# Mutations in a minibinder against a bacterial VOC family protein

The binder covers a mixed surface on its target, a bacterial VOC family protein: a helical patch with exposed nonpolar side chains, a neighbouring proline–tryptophan loop, and a rim of backbone groups and charged residues. Two helices of the 93-residue minibinder lie against it. All structures and effects on binding described here come from computer prediction, not from laboratory tests.

Target sequence: MVFEHVALNVPDSRAMAAWYTTHCGLRIVHAGETPPYVHFVADSTGRVIMELYTNPKAPVPDYAAQHPLVLHIAFAVADIEATKARLLEAGATPFSDETLPNGSRLVMLRDPWGIPLQLVRRSKPLGAS

Starting binder: QPSSEEEVLAATLRARRQRMRRTKKRLLKALKKLSSASRGSSSYSKEGSGSGSSSGRRRAMAAAARELIQEYAQLRANFRRLLRRLMRRLRNQ

The predicted pose of the binder on its target:
């Protein structure tokens, strides 16, 4: 079996998909035009990673009220400082910014809807490259 | 059709405004609890148990309120910055 996606029930899946495509370099590979506005987004490798929908059959969590350890999404980025600055200008908010003893950099933000969004630059890649 | 930068920015502002509204509501609730704890508990409470004491509970409530004040201030500053950017983009159209 291979990973296919994680799904989130969100306040506005259309606006969120547009924010991630505009500011995080994701691509919409499917966009539902009727409720619950299902969107699938791929990363820069072309793999689908996330499904977003606004579905009234389930609650939309107040993501901003939950600690990022409950749930977060993470992206590996080459330039942490430039990416952090760009996303803060785009309406993300800061949560934490740390450098691990091994030199890896971990910056936790929240997107405009409160979803914890981590930027990662590892000193050594996890798993196979 | 891809969304324009102005449309994305407008949606971002709406999301920020909703988060500010929820944070303000949580703050007002925390302040109400803190005010009630000060009037009711300090009049009749006895110190001495340690765990869950009225003074410890009040300190925790005050800390939670301070965190919500800081969060609200950050959200407000972010909203004003985004709004200025949207106004600049609309003026340059």
């Amino acid at each position: 079996m291979v990973f296919e996606h994680v799904a989130l029930n969100v306040p506005d899946s259309r606006a969120m998909a547009a924010w991630y495509t505009t500011h995080c370099g994701l691509r919409i590979v499917h966009a539902g035009e009727t409720p619950p506005y299902v969107h699938f987004v791929a990363d820069s490798t072309g793999r689908v990673i996330m499904e977003l929908y606004t579905n009234p059959k389930a609650p939309v969590p107040d993501y901003a009220a939950q600690h990022p350890l409950v749930l977060h999404i993470a992206f590996a980025v080459a330039d942490i400082e430039a990416t952090k600055a760009r996303l803060l200008e785009a309406g993300a908010t800061p949560f934490s910014d740390e450098t691990l003893p091994n030199g890896s950099r971990l910056v936790m933000l929240r997107d405009p809807w409160g979803i914890p969004l981590q930027l990662v630059r590892r000193s050594k890649p996890l798993g196979a490259s | 059709q891809p969304s324009s930068e102005e449309e994305v920015l407008a949606a971002t502002l709406r999301a920020r405004r909703q988060r500010m509204r929820r944070t303000k509501k949580r703050l007002l609730k925390a302040l109400k609890k803190l005010s009630s704890a000060s009037r009711g508990s300090s009049s009749y409470s006895k110190e001495g148990s340690g765990s869950g004491s009225s003074s410890g509970r009040r300190r925790a409530m005050a800390a939670a309120a301070r965190e919500l004040i800081q969060e609200y201030a950050q959200l407000r500053a972010n909203f004003r910055r985004l709004l200025r950017r949207l106004m600049r983009r609309l003026r340059n159209q």

Each mutant is compared with the parent sequence, meaning the best design up to that point. Mutations are always in the binder.

## V8L and L75T

Binder V8, in the first helix, rests against target A18 and W19, while L75, in the second, only grazes target T93. After V8L and L75T, does the binder bind more or less avidly?

Prediction: More avidly, it seems. L8 keeps both contacts and reaches target T22, while T75 makes no lasting contact. Binder R16 also gains target P112, and binder N78 gains T93. The longer leucine may fill the helical patch better, though neither mutation is tested alone. This mutant becomes the parent sequence.

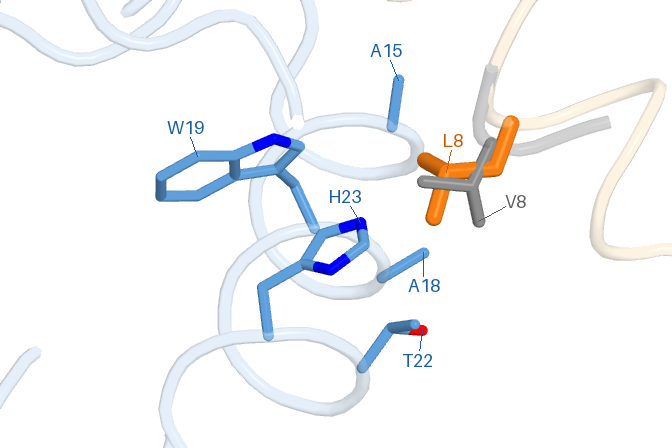
V8L beside target A15, A18, W19, T22 and H23, with the old side chain gray, the new one orange and the target's residues blue. Throughout, dashed lines are the polar contacts of just the one model drawn; the text follows the consensus of the predictions, so the two can differ.

## L82H

Binder L82, in the second helix, lies against target G91. How would L82H change engagement with the target?

Prediction: It leaves engagement about the same. H82 still meets G91, and binder T12 picks up target W113. Glycine offers only backbone, which may suit either side chain. The parent keeps L82.

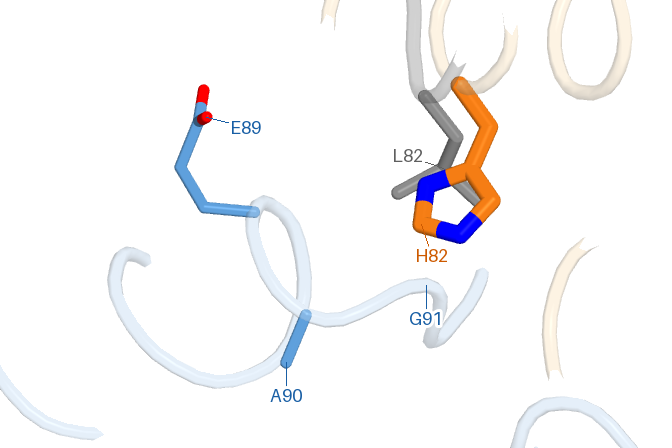
L82H beside target E89, A90 and G91.

## L8Y

Binder L8 sits against target A18, W19 and T22. Does L8Y leave binding unchanged?

Prediction: No, binding drops sharply, and no reliable arrangement of the complex emerges. A rigid, hydroxyl-bearing ring is probably too bulky for the space that leucine occupies. L8 stays.

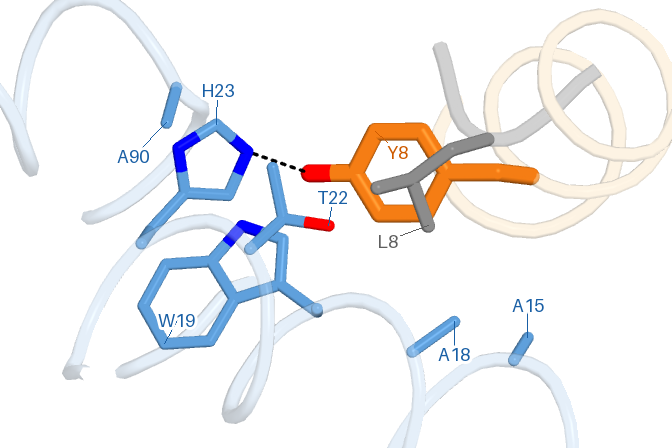
L8Y beside target A15, A18, W19, T22, H23 and A90.

## L8F and R26M

Binder L8 covers target A18, W19 and T22; farther along the first helix, R26 leans on target A65. What happens to affinity when L8F and R26M are introduced?

Prediction: Affinity falls steeply, and the binder cannot be placed with confidence. Phenylalanine lacks tyrosine's hydroxyl, so the shared outcome hints that ring bulk is the problem, but losing R26 could also contribute. Neither mutation is kept.

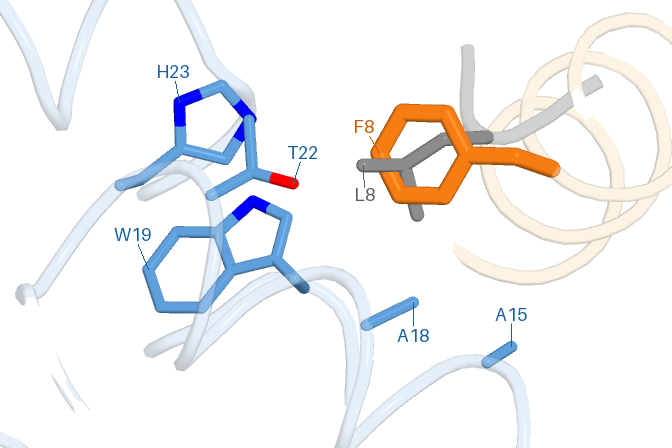
L8F beside target A15, A18, W19, T22 and H23.

## R22D

Binder R22, in the first helix, forms a salt bridge with target D62 in the starting design but only brushes it in the parent. Is the R22D mutant a weaker or stronger partner?

Prediction: Apparently neither. D22 puts a negative charge near D62, while binder R19 gains target G114 and binder N78 hydrogen-bonds to the backbone of target A92. Those gains may offset the repulsion, or water may screen it. R22 stays.

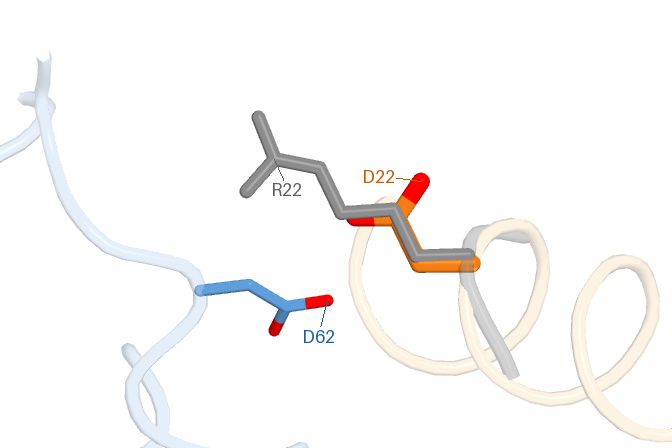
R22D beside target D62.

## R16E

Binder R16, in the first helix, hydrogen-bonds to the backbone of target G91 and rests on P112. After R16E, does the binder bind more or less avidly?

Prediction: Far less avidly, it seems, with no dependable bound structure. Glutamate cannot donate a hydrogen bond, and its charge is probably costly to bury beside a proline ring and a backbone carbonyl. The mutation is dropped.

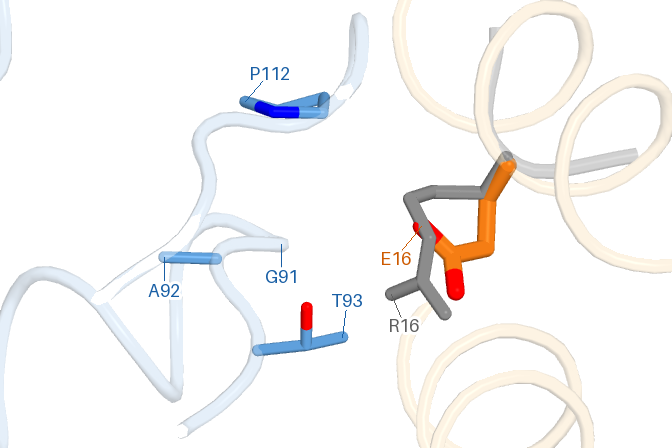
R16E beside target G91, A92, T93 and P112.

## R16L

The parent still has R16 against target G91 and P112. How would R16L change engagement?

Prediction: It strengthens engagement. L16 gives up the hydrogen bond but stays on P112. Binder R19 gains target G114 and no longer sits in like-charge proximity to R110. Binder N78 and R81 hydrogen-bond to the backbones of target A92 and L88, respectively, while N78 loses T93 and binder L82 loses G91.

The G91 hydrogen bond thus looks dispensable. Arginine's hydrocarbon stem and leucine both plausibly cover the proline better than glutamate does, and leucine does so without a charge. This mutant becomes the parent sequence.

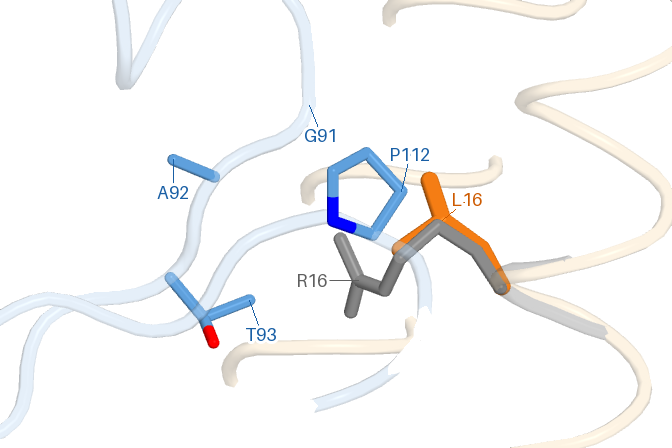
R16L beside target G91, A92, T93 and P112.

## T12W

Binder T12, one helical turn from L16, also touches target P112. Does T12W leave binding unchanged?

Prediction: No, binding goes far down, and no convincing complex forms. Tryptophan often stacks well on proline, but here it probably lacks room between the target's loop and helical patch. T12 stays.

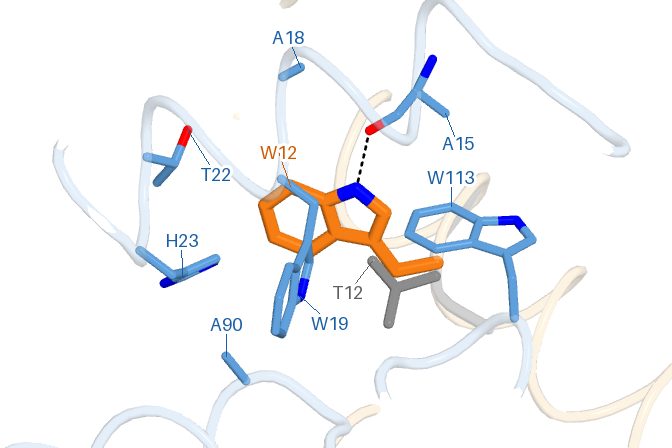
T12W beside target A15, A18, W19, T22, H23, A90 and W113.

## L8M and R26F

Binder L8 contacts target A18, W19 and T22, and binder R26 contacts target A65. What happens to affinity with L8M and R26F?

Prediction: Affinity falls steeply. M8 preserves leucine's contacts, whereas F26 leaves A65 and only skims target D62. That casts suspicion on position 26, although flexible methionine could also fit less snugly, and the two effects cannot be separated. The parent is retained.

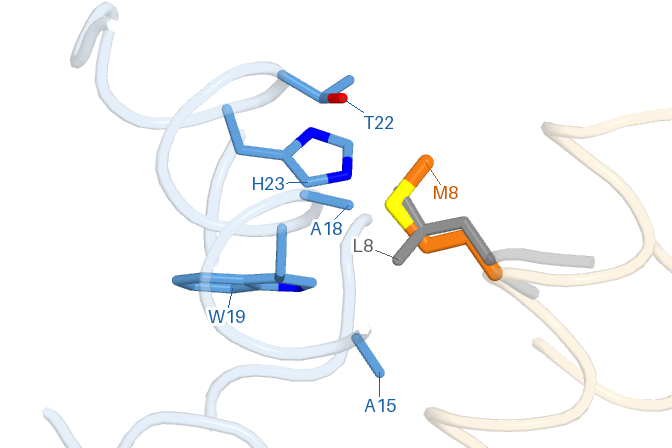
L8M beside target A15, A18, W19, T22 and H23.

## N78A

Binder N78, in the second helix, hydrogen-bonds to the backbone of target A92. Is the N78A mutant a weaker or stronger partner?

Prediction: Stronger, it appears. A78 only lightly touches target G91, A92 and T93, but binder L82 now settles on target A90 and G91. The salt bridge from binder R85 to target E89 is lost. A smaller side chain may let the helix seat better, outweighing the lost polar contacts. This mutant becomes the parent sequence.

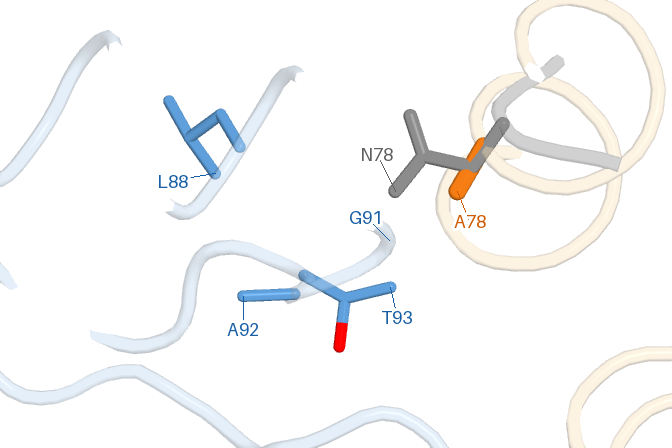
N78A beside target L88, G91, A92 and T93.

## A60F

Binder A60, in the second helix, has no consistent contact with the target. After A60F, does the binder bind more or less avidly?

Prediction: Apparently neither. F60 makes no lasting contact either, so the added nonpolar surface presumably has nothing to bind. A60 stays.

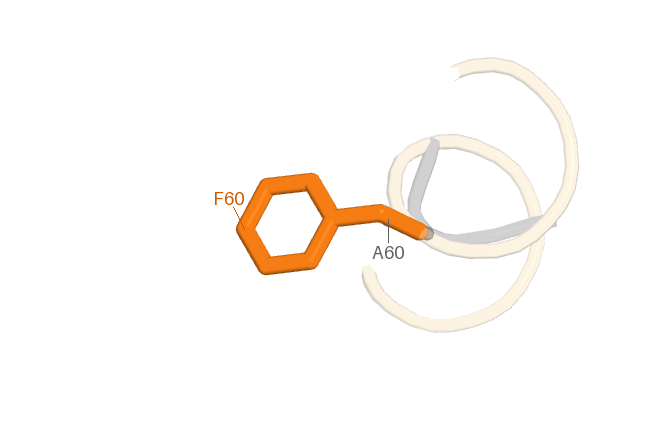
A60F, with no target residue close enough to draw.

## E67D

Binder E67, on the same helix, also lies outside the interface. How would E67D change engagement?

Prediction: It leaves engagement essentially unchanged. Aspartate keeps the charge on a shorter side chain and likewise finds no steady partner on the target. E67 stays.

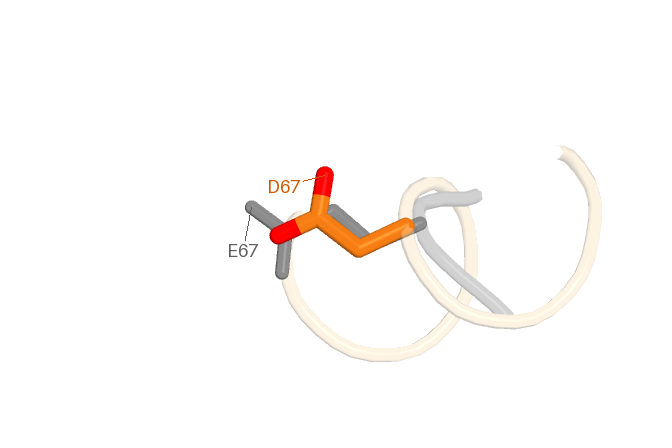
E67D, with no target residue close enough to draw.

## R19S and R22Y

Binder R19, in the first helix, lies against target A64, R110, W113 and G114 and hydrogen-bonds to T93 and the backbone of D111. Binder R22 grazes target D62. Do R19S and R22Y leave binding unchanged?

Prediction: No, binding goes down. S19 retains none of that network, instead hydrogen-bonding to the backbone of target P112. Y22 rests on D62, binder L16 gains target G91, and the salt bridge from binder R85 to target E89 returns. Losing arginine's reach at position 19 is the likeliest cause, though it is not isolated. Both arginines stay.

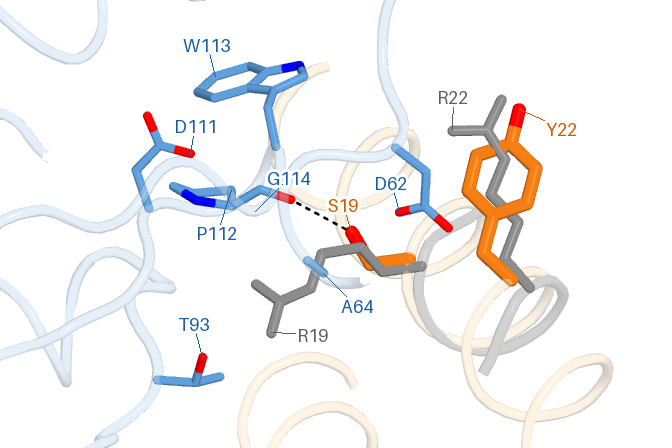
R19S and R22Y beside target D62, A64, T93, D111, P112, W113 and G114.

## Q74A

Binder Q74, in the second helix, touches target P94. What happens to affinity when Q74A is introduced?

Prediction: Affinity holds about steady. A74 still touches P94, suggesting that the contact needs only the base of the side chain. The parent keeps Q74.

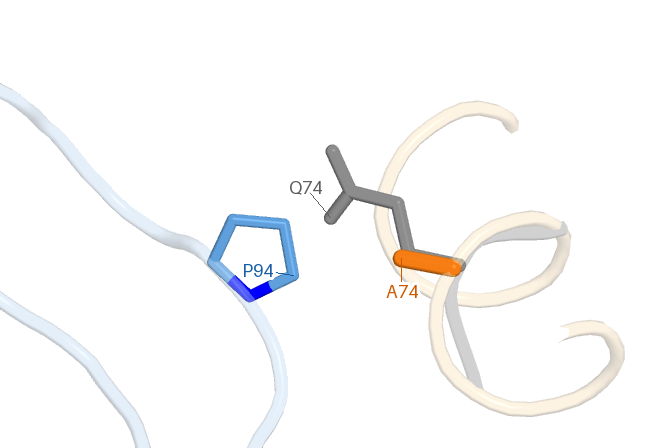
Q74A beside target P94.

## A15L

Binder A15, in the first helix, nestles against target P112 and W113. Is the A15L mutant a weaker or stronger partner?

Prediction: Weaker, it appears. L15 keeps W113 but trades P112 for target P11, and binder R19 loses W113. A salt bridge from binder R26 to target D62 and firmer contact between binder A78 and target G91 do not compensate. Leucine probably nudges the helix out of its close fit with the loop. Alanine stays.

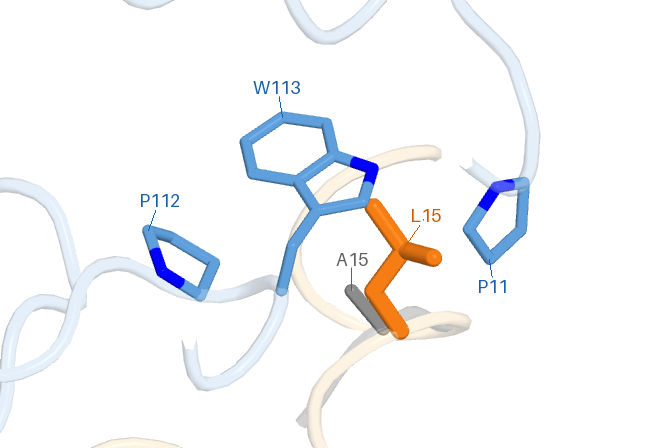
A15L beside target P11, P112 and W113.

## A64M and E67D

Binder A64 and E67, both in the second helix, make no regular contact with the target. After A64M and E67D, does the binder bind more or less avidly?

Prediction: Apparently neither. Both new side chains remain outside the interface, which presumably explains the lack of effect. Neither mutation is kept.

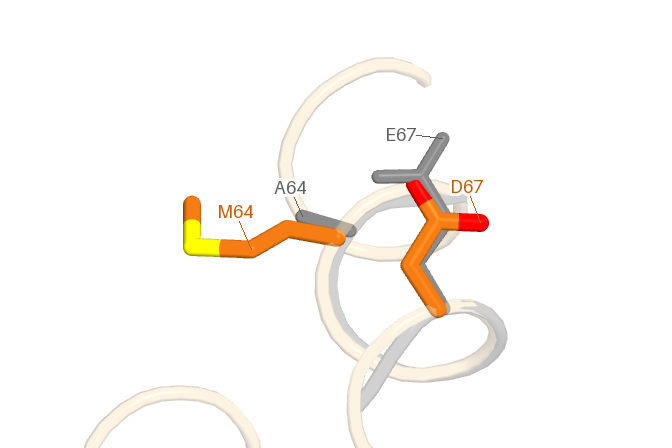
A64M and E67D, with no target residue close enough to draw.

## The resulting design

The best design carries V8L, R16L, L75T and N78A. It is predicted to bind far better than the starting binder, with a confidently modelled interface.

Final binder: QPSSEEELLAATLRALRQRMRRTKKRLLKALKKLSSASRGSSSYSKEGSGSGSSSGRRRAMAAAARELIQEYAQTRAAFRRLLRRLMRRLRNQ

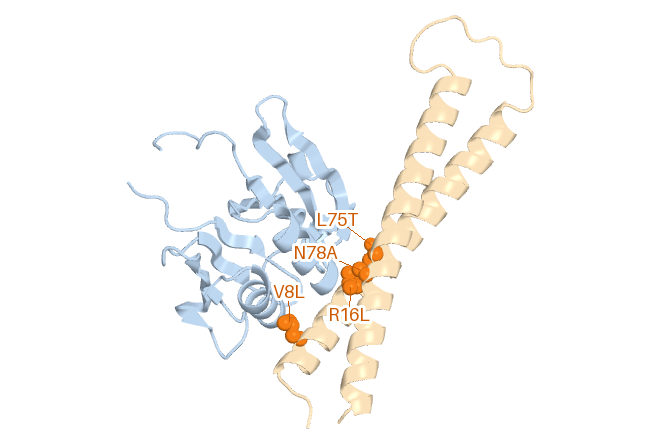
The whole final complex, with the target pale blue, the binder pale orange and the side chains that differ from the start as orange spheres.

## What this target wants

Along the binder's first helix, the predictions favor closely sized side chains: leucine at 8 against target A18, W19 and T22, small residues at 12 and 15 against the P112–W113 loop, and leucine at 16 on P112. They also favor keeping R19, with its reach to target T93 and the residues around D111, and R26 against target A65, although these arginines are only ever replaced alongside another mutation.

On the second helix, the predictions favor alanine at 78, with L82 against target A90 and G91 and R81 bonded to target L88 and E89. Alanine at 74 and histidine at 82 appear tolerated, and the substitutions tried at binder positions 60, 64 and 67 make little difference.

The changes to avoid, by these predictions, are aromatic rings at binder positions 8 and 12, extra bulk at 15 and a negative charge at 16. Fit appears to matter more than any single polar contact, since both R16L and N78A give up a hydrogen bond and improve predicted binding.